# Fitting a nanobody to RfaH, mutation by mutation

The surface this nanobody covers on RfaH, a transcription antitermination protein from Gammaproteobacteria, is built from strands, loops and a stretch of helix. It mixes aromatic and aliphatic side chains with several charged ones.

Target sequence: MSTGQASWYLIHAKPRQEALADENLRRQGYETYLPLIRVWRRRQGRNVEVIEPMFPRYLFIRLTESVDDFGPIRSTYGVSNLVRFGQDPARVPDDLIAAIRAHEDEQGIHPHPEPQLKRGDRVRLLAGPMAGYEAIFQARSGQERVLLLIEIAGKLARMKVSAHHIERA

Starting nanobody: DVQLVESGGGLVQPGGSLRLSCAASESIANILILAWYRQGPGEQRELVAVIFSIGYTIYADSVKGRFTISRDNAKNMVYLLMSNLRPEDTAVYYCNRLDEGPWGQGTQVTVSS

This is the structural model for those sequences.
């Protein structure tokens, strides 16, 4: 009998209460994982980078069925339910959790998603001294940088910027 | 509000195959979790398969090995390839964002001899 192995499961959180659910589950002694992602939002005419749940309304919890009490989970503030296939809690493969974590930055947060771009596509800069300017995508320069052409005072200039600081125009 | 429209259902013999399709009214590229559900006669709607935007899939034990969920972001389509169908797979099948409404009309799958 081998029943001591923990698995990941999927929690359905109440809208905009993912962090509350995560905090309250951890306070109860559960091991959880709430993947977070950087996104750009327009607020009062400005582009602001915010951190939000990567999967809105969802987070992960690690449980051992023969040991952990699943009962308190659904009554935890911020939690709607444990996701199920019929009667059975939906088990999440360890490989999925590892794949999600693999793309986190040094602060444990997923960077802003990069658009798929081709040479010649128009982009808009989201941050830096040239924020709001449009530019032409030229190439990727490594894993995190892109090369752009931008027109300044009638002249074209090349610049390298973070791939996470542009959006398709 | 994204609309998801199911199609591809029909009558099939036990052991047969069907491919269900789900067409989205908007881009699905930014939809991180998509799923197929089914509801048999007099039963509650149940989750059958889930696909994450990074390509990972999760299945109900009852369909594991027989069903394959996939997504094509370029065509704004979600698919469910069903093989080795059994009478207990008879249901109306729905696609949706995991546990989010609104629901479409679904597509009827009937497995009978």
């Amino acid at each position: 009998m081998s029943t001591g192995q923990a698995s990941w499961y999927l929690i359905h959180a109440k809208p905009r209460q993912e962090a509350l659910a995560d905090e309250n589950l951890r306070r109860q002694g559960y091991e959880t994982y709430l993947p977070l992602i950087r996104v750009w939002r327009r607020r009062q005419g400005r582009n602001v980078e915010v951190i939000e749940p990567m999967f809105p309304r969802y987070l992960f919890i690690r449980l051992t069925e023969s040991v952990d009490d699943f009962g308190p989970i659904r009554s935890t503030y911020g939690v709607s339910n444990l996701v199920r296939f019929g009667q059975d809690p939906a088990r999440v493969p360890d490989d999925l959790i590892a794949a999600i974590r693999a793309h986190e930055d040094e602060q444990g947060i997923h960077p802003h998603p990069e658009p798929q771009l081709k040479r010649g596509d128009r982009v808009r800069l989201l941050a830096g001294p040239m924020a709001g300017y449009e530019a032409i995508f030229q190439a990727r320069s490594g894993q995190e940088r892109v090369l752009l052409l931008i027109e300044i005072a009638g002249k074209l200039a090349r610049m390298k910027v973070s791939a996470h600081h542009i959006e398709r125009a | 509000d994204v609309q998801l429209v199911e199609s591809g259902g029909g009558l099939v013999q036990p052991g047969g195959s069907l491919r269900l399709s789900c067409a989205a009214s908007e881009s699905i590229a930014n939809i991180l979790i998509l799923a197929w559900y089914r509801q048999g006669p007099g039963e509650q709607r149940e989750l059958v398969a889930v696909i994450f935007s990074i390509g990972y899939t999760i299945y109900a034990d009852s369909v594991k090995g027989r069903f394959t969920i996939s997504r094509d972001n370029a065509k704004n389509m979600v698919y469910l390839l069903m093989s080795n169908l059994r009478p207990e797979d008879t249901a109306v099948y729905y696609c949706n964002r995991l546990d989010e409404g609104p629901w479409g009309q679904g597509t009827q799958v009937t497995v009978s001899s």

Numbering runs sequentially along each chain and follows no antibody scheme. The structures and the effect of every sequence change are inferred from computer predictions, not measured.

At the start, the binder's CDR1 lies against the target's Met54, Phe55 and Tyr58. CDR2 reaches the helix carrying target Leu96, framework residues cover target Phe85, and CDR3 meets target Arg57 and Tyr58. Each round mutates the running best and is compared with it.

## Round 1: F52E

This CDR2 mutation lowers predicted affinity. The binder's Phe52 packs against the target's Phe55 and Leu96, whereas the glutamate variant has no reliable pose. Putting a charge among nonpolar side chains is probably costly, and the starting design stays.

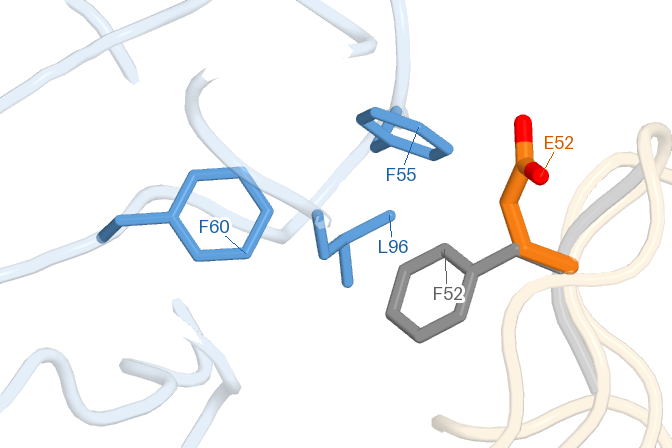
F52E laid onto the earlier pose near Phe55, Phe60 and Leu96, with the old side chain gray, the new one orange and target residues blue. Dashes in these pictures mark polar contacts in a single prediction; the description keeps to bonds found in a majority of the models.

## Round 2: S53Y

Predicted affinity increases sharply with S53Y. In CDR2, Ser53 has no lasting contact, but tyrosine reaches the target's Phe55. The added aromatic packing seems to outweigh a lost hydrogen bond between binder Tyr56 and the backbone of target Asp95. This variant becomes the running best.

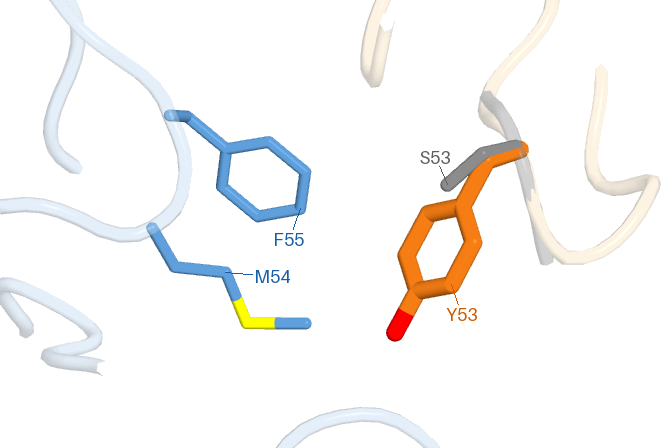
S53Y beside the target's Met54 and Phe55.

## Round 3: N30F

The N30F variant ranks lower. Asn30, in CDR1, makes no consistent contact, while phenylalanine rests on the target's Met54 and Pro113. Binder Ile54 also picks up target Ala99. These gains do not explain the drop, and the mutation is set aside.

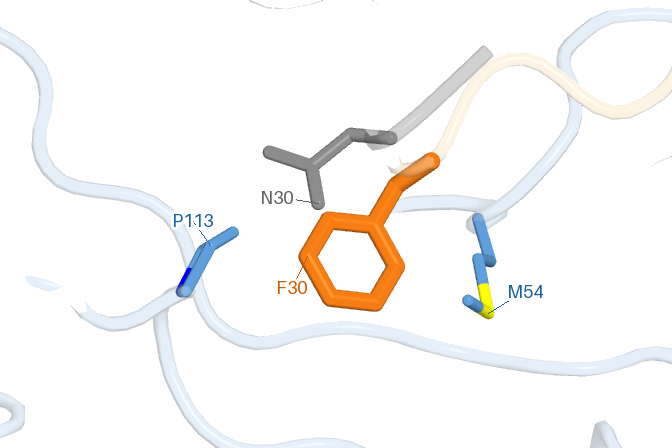
N30F near target Met54 and Pro113, with the old binder laid onto the new pose.

## Round 4: I33F

I33F, also in CDR1, is expected to hurt. Ile33 packs against the target's Tyr58; phenylalanine keeps that contact and adds target Phe55, while binder Ile54 again gains target Ala99. The contacts offer no clear cause, though a ring may fit here less comfortably than a compact, branched side chain. Ile33 stays.

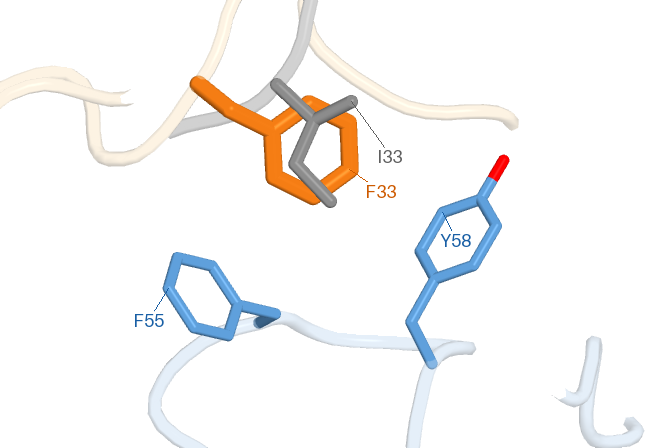
I33F with the target's Phe55 and Tyr58.

## Round 5: Y53D

With Y53D, predicted affinity falls steeply. The binder's Tyr53 lies against target Phe55, which aspartate only grazes. A short, charged side chain is presumably a poor substitute for a ring on this nonpolar surface, so the tyrosine is kept.

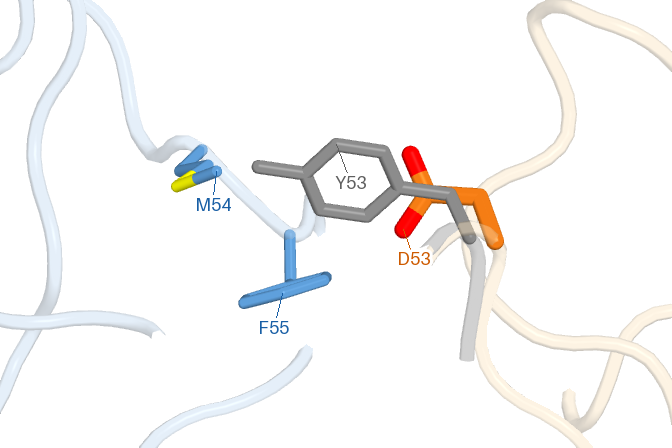
Y53D next to target Met54 and Phe55.

## Round 6: L32W/F52Y/D99N

This trio, one mutation in each CDR, ranks far lower. Beforehand, binder Leu32 packs on target Phe55, binder Phe52 on target Leu96, and binder Asp99 brushes the target's His12, Arg57 and Tyr58. Afterward, the model cannot place the nanobody with confidence. Tryptophan's bulk could be a problem, but the three effects cannot be separated, and none of the changes is kept.

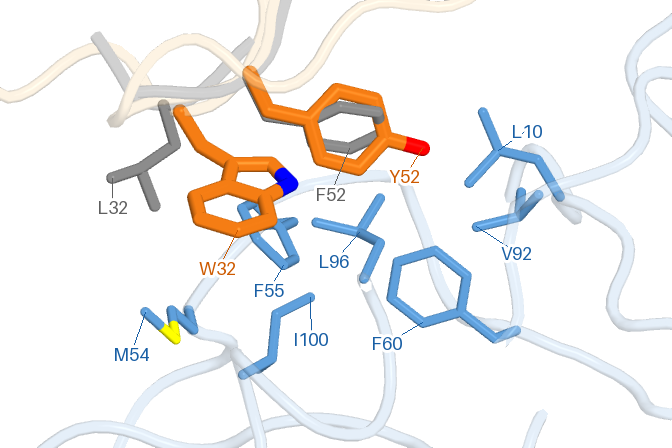
L32W and F52Y laid onto the earlier pose, near target Met54, Phe55, Phe60 and Leu96.

## Round 7: I54V

Predicted affinity decreases when CDR2 takes I54V. Isoleucine sits against the target's helical Leu96, and valine, one carbon smaller, hardly reaches it. A salt bridge gained between binder Glu100 and target Arg57 apparently fails to compensate. The running best holds.

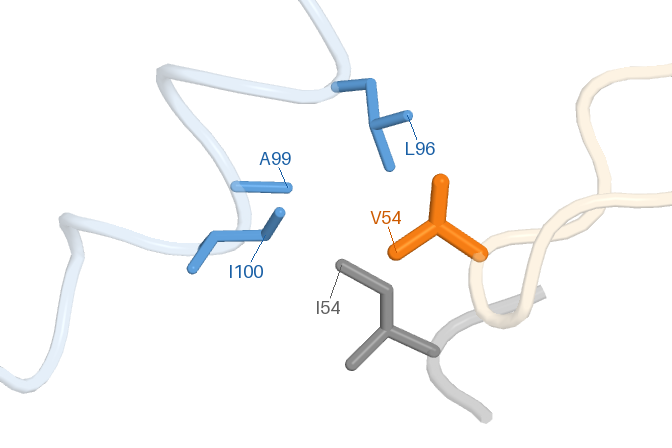
I54V facing the target's Leu96, Ala99 and Ile100.

## Round 8: F52Y/Y56D/Y59F

These three CDR2 mutations leave predicted affinity about level. The pose shifts, and binder Tyr52 keeps phenylalanine's contact with target Leu96 while adding target Phe85, Pro93 and a hydrogen bond to the Arg91 backbone. Binder Asp56 trades tyrosine's packing on target Asp95 and Leu96 for Pro93, bringing its negative charge close to that of Asp95. Binder position 59 loses its faint contact with target Phe85.

Elsewhere, binder Leu98 moves from target Tyr58 to Phe85, among other rearrangements. Gains and losses may cancel, and the running best is unchanged.

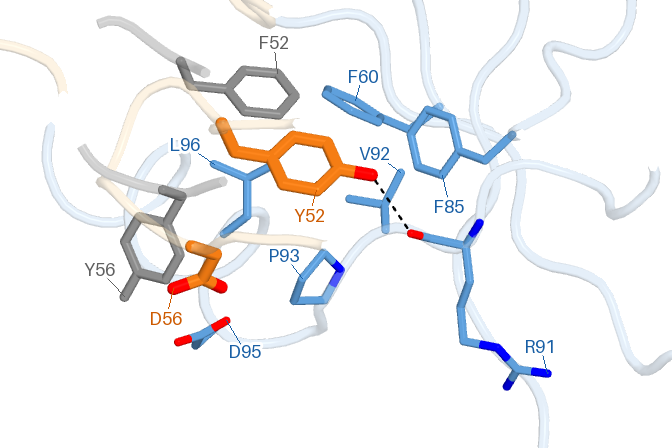
F52Y and Y56D among target residues including Phe85, Arg91, Pro93, Asp95 and Leu96.

## Round 9: I33S

I33S ranks below the running best. Serine gives up Ile33's packing on the target's Tyr58 and only skims target Phe55, while binder Ile54 loses target Leu96. Together with round 4, this suggests that position 33 prefers a medium-sized hydrophobic side chain. Isoleucine remains.

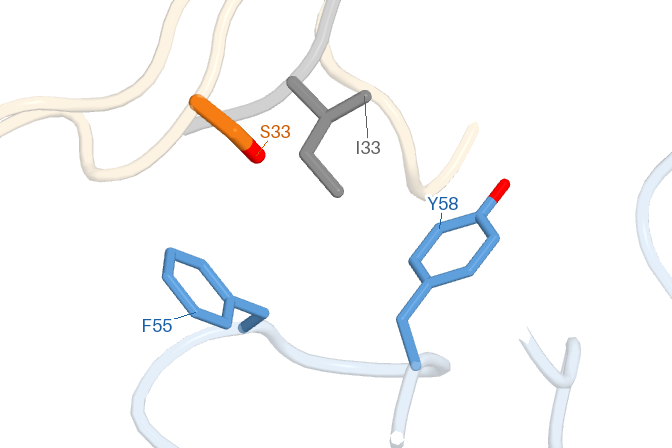
I33S beside target Phe55 and Tyr58.

## Round 10: L32Y

L32Y is expected to help a great deal. In CDR1, Leu32 packs only against the target's Phe55, whereas tyrosine spans target Ile37, Met54 and Phe55. Binder Asn30, Phe52 and Ile54 also gain contacts, with target Pro113, Phe60 and Ala99 respectively. The broad ring plausibly covers more nonpolar surface and helps seat both loops. The mutation joins S53Y in the running best.

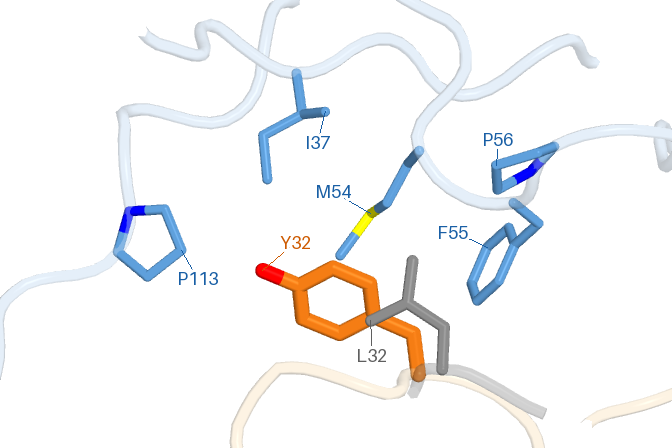
L32Y with target residues including Ile37, Met54 and Phe55.

## Round 11: Y53G

Y53G brings predicted affinity down. By now, the binder's Tyr53 packs on target Met54 and Phe55 and hydrogen-bonds to target His103. Glycine, with no side chain, keeps none of this, which likely explains the decline. Binder Ile33 gains target Tyr58, but binder Asn30 loses target Pro113. Tyr53 stays.

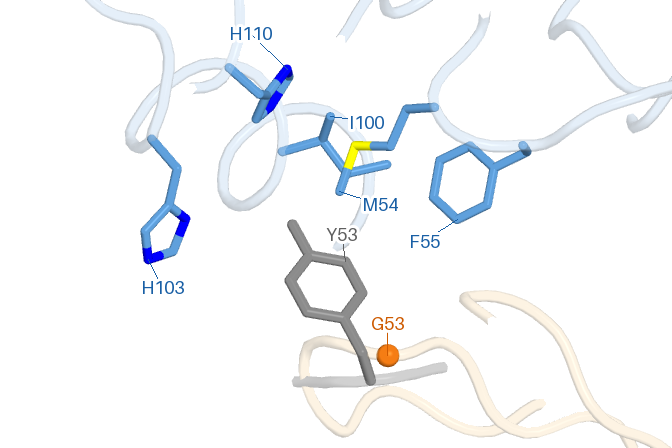
Y53G near target residues including Met54, Phe55 and His103.

## Round 12: Y53G/I54L/I58N

This CDR2 combination is expected to hurt badly. Glycine again removes Tyr53's contacts, and binder Leu54 keeps target Leu96 but not Ala99. Binder Ile58 packs on target Phe85 and Pro93; asparagine retains only Phe85 and adds a hydrogen bond to the target's Arg91 backbone. Binder Phe52 also loses target Phe55 and Phe60.

The drop exceeds that of Y53G alone, perhaps because so much nonpolar packing goes at once, but the shares of I54L and I58N are unknown. All three are discarded.

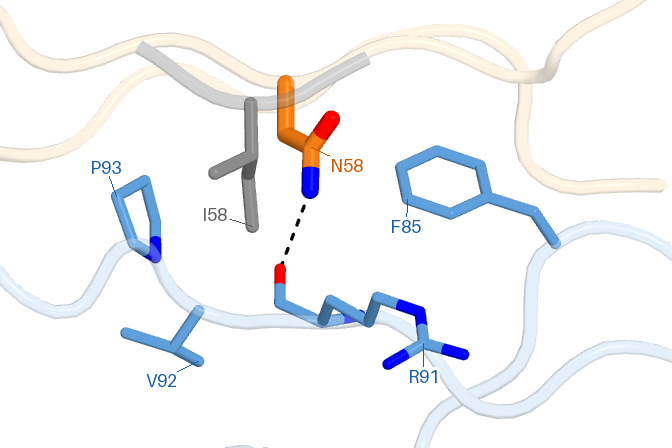
I58N with the target's Phe85, Arg91, Val92 and Pro93.

## Round 13: N30S/V50Y/L98E

A large decrease in predicted affinity follows these mutations in CDR1, CDR2 and CDR3. In the running best, binder Asn30 touches target Pro113 and binder Val50 touches target Phe85. Binder Leu98 packs on target Tyr58 and hydrogen-bonds to it through its own backbone. The variant has no dependable pose and is dropped. Crowding at position 50 or charge at position 98 could be responsible, but neither is tested alone.

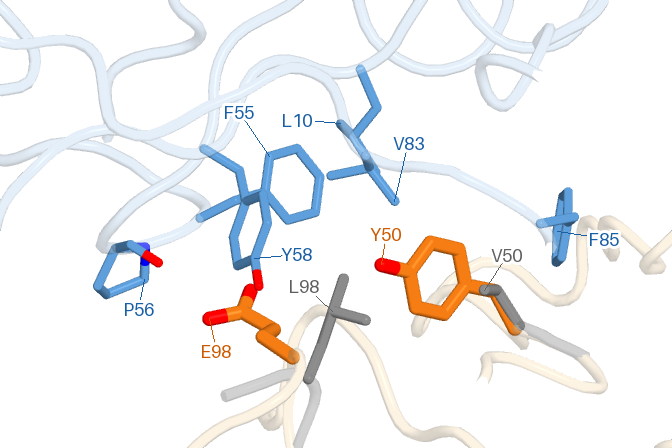
L98E and V50Y laid onto the earlier pose, near target Phe55, Tyr58, Val83 and Phe85.

## Round 14: N30F/I54L/Y59R

Together, these mutations raise predicted affinity. Binder Phe30 packs on target Pro113, as asparagine does. In CDR2, Leu54 exchanges isoleucine's packing on target Leu96 and Ala99 for light contact with Ala99 and His103, and Arg59, like the tyrosine it replaces, just brushes target Phe85.

The gain may arise indirectly: binder Tyr53 now packs against and hydrogen-bonds to target His110, while binder Phe52 swaps target Phe55 for Leu10. No single mutation can take the credit, and N30F alone ranks lower in round 3's earlier background. All three enter the running best.

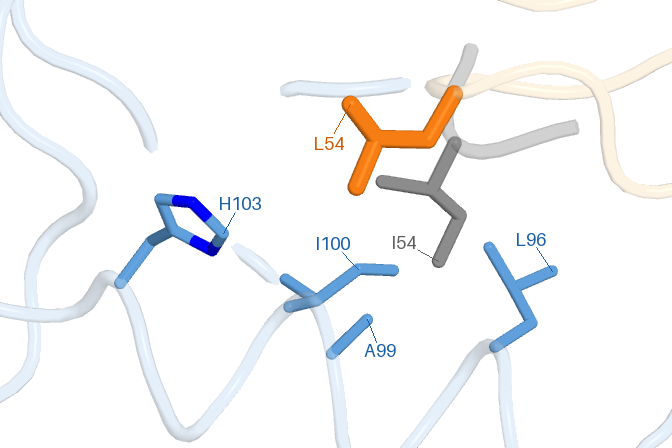
I54L beside the target's Leu96, Ala99, Ile100 and His103.

## Round 15: Y32L

Restoring leucine in CDR1 ranks much lower. It keeps the target's Met54 and Phe55 but loses tyrosine's reach to Ile37. Binder Phe52 also loses target Leu10, and binder Tyr53 loses target His110, although binder Tyr56 gains target Pro93. Tyr32 appears to support its neighbors as well as making its own contacts, and it is retained.

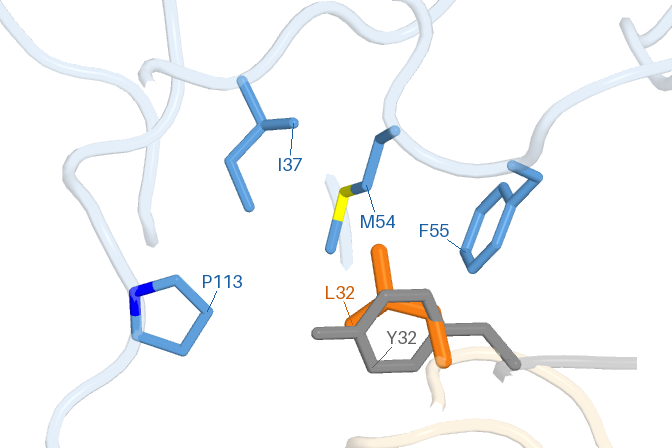
Y32L with target Ile37, Met54, Phe55 and Pro113.

## The final design

The best design overall comes from round 14 and carries N30F/L32Y/S53Y/I54L/Y59R. It ranks far above the start, and its interface is predicted with confidence.

Final nanobody: DVQLVESGGGLVQPGGSLRLSCAASESIAFIYILAWYRQGPGEQRELVAVIFYLGYTIRADSVKGRFTISRDNAKNMVYLLMSNLRPEDTAVYYCNRLDEGPWGQGTQVTVSS

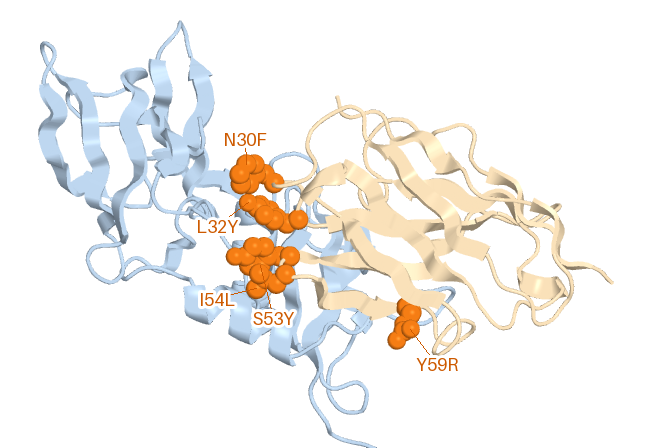
The final complex, with RfaH pale blue, the nanobody pale orange and side chains that differ from the start as orange spheres.

## What RfaH wants from a binder

Above all, the predictions favor tyrosines at binder positions 32 and 53, both covering the target's Met54 and Phe55. Tyr32 extends to target Ile37, while Tyr53 reaches target Ile100 and hydrogen-bonds to His110. They also favor an aromatic ring at binder position 52, facing target Leu10 and Leu96, and isoleucine at position 33, against target Phe55 and Tyr58.

Other binder contacts persist without being tested singly: Tyr56 on the helix around target Asp95, Leu47, Ile58 and Ala60 on target Phe85, Leu98 on target Tyr58, and Glu100's salt bridge to target Arg57. Phe30, Leu54 and Arg59 are supported only as a set.

The predictions argue against acidic residues at binder positions 52 and 53, smaller side chains at 32, 33 and 53, and valine at 54. Added bulk is not enough by itself, since phenylalanine at 33 gains contacts and still ranks lower.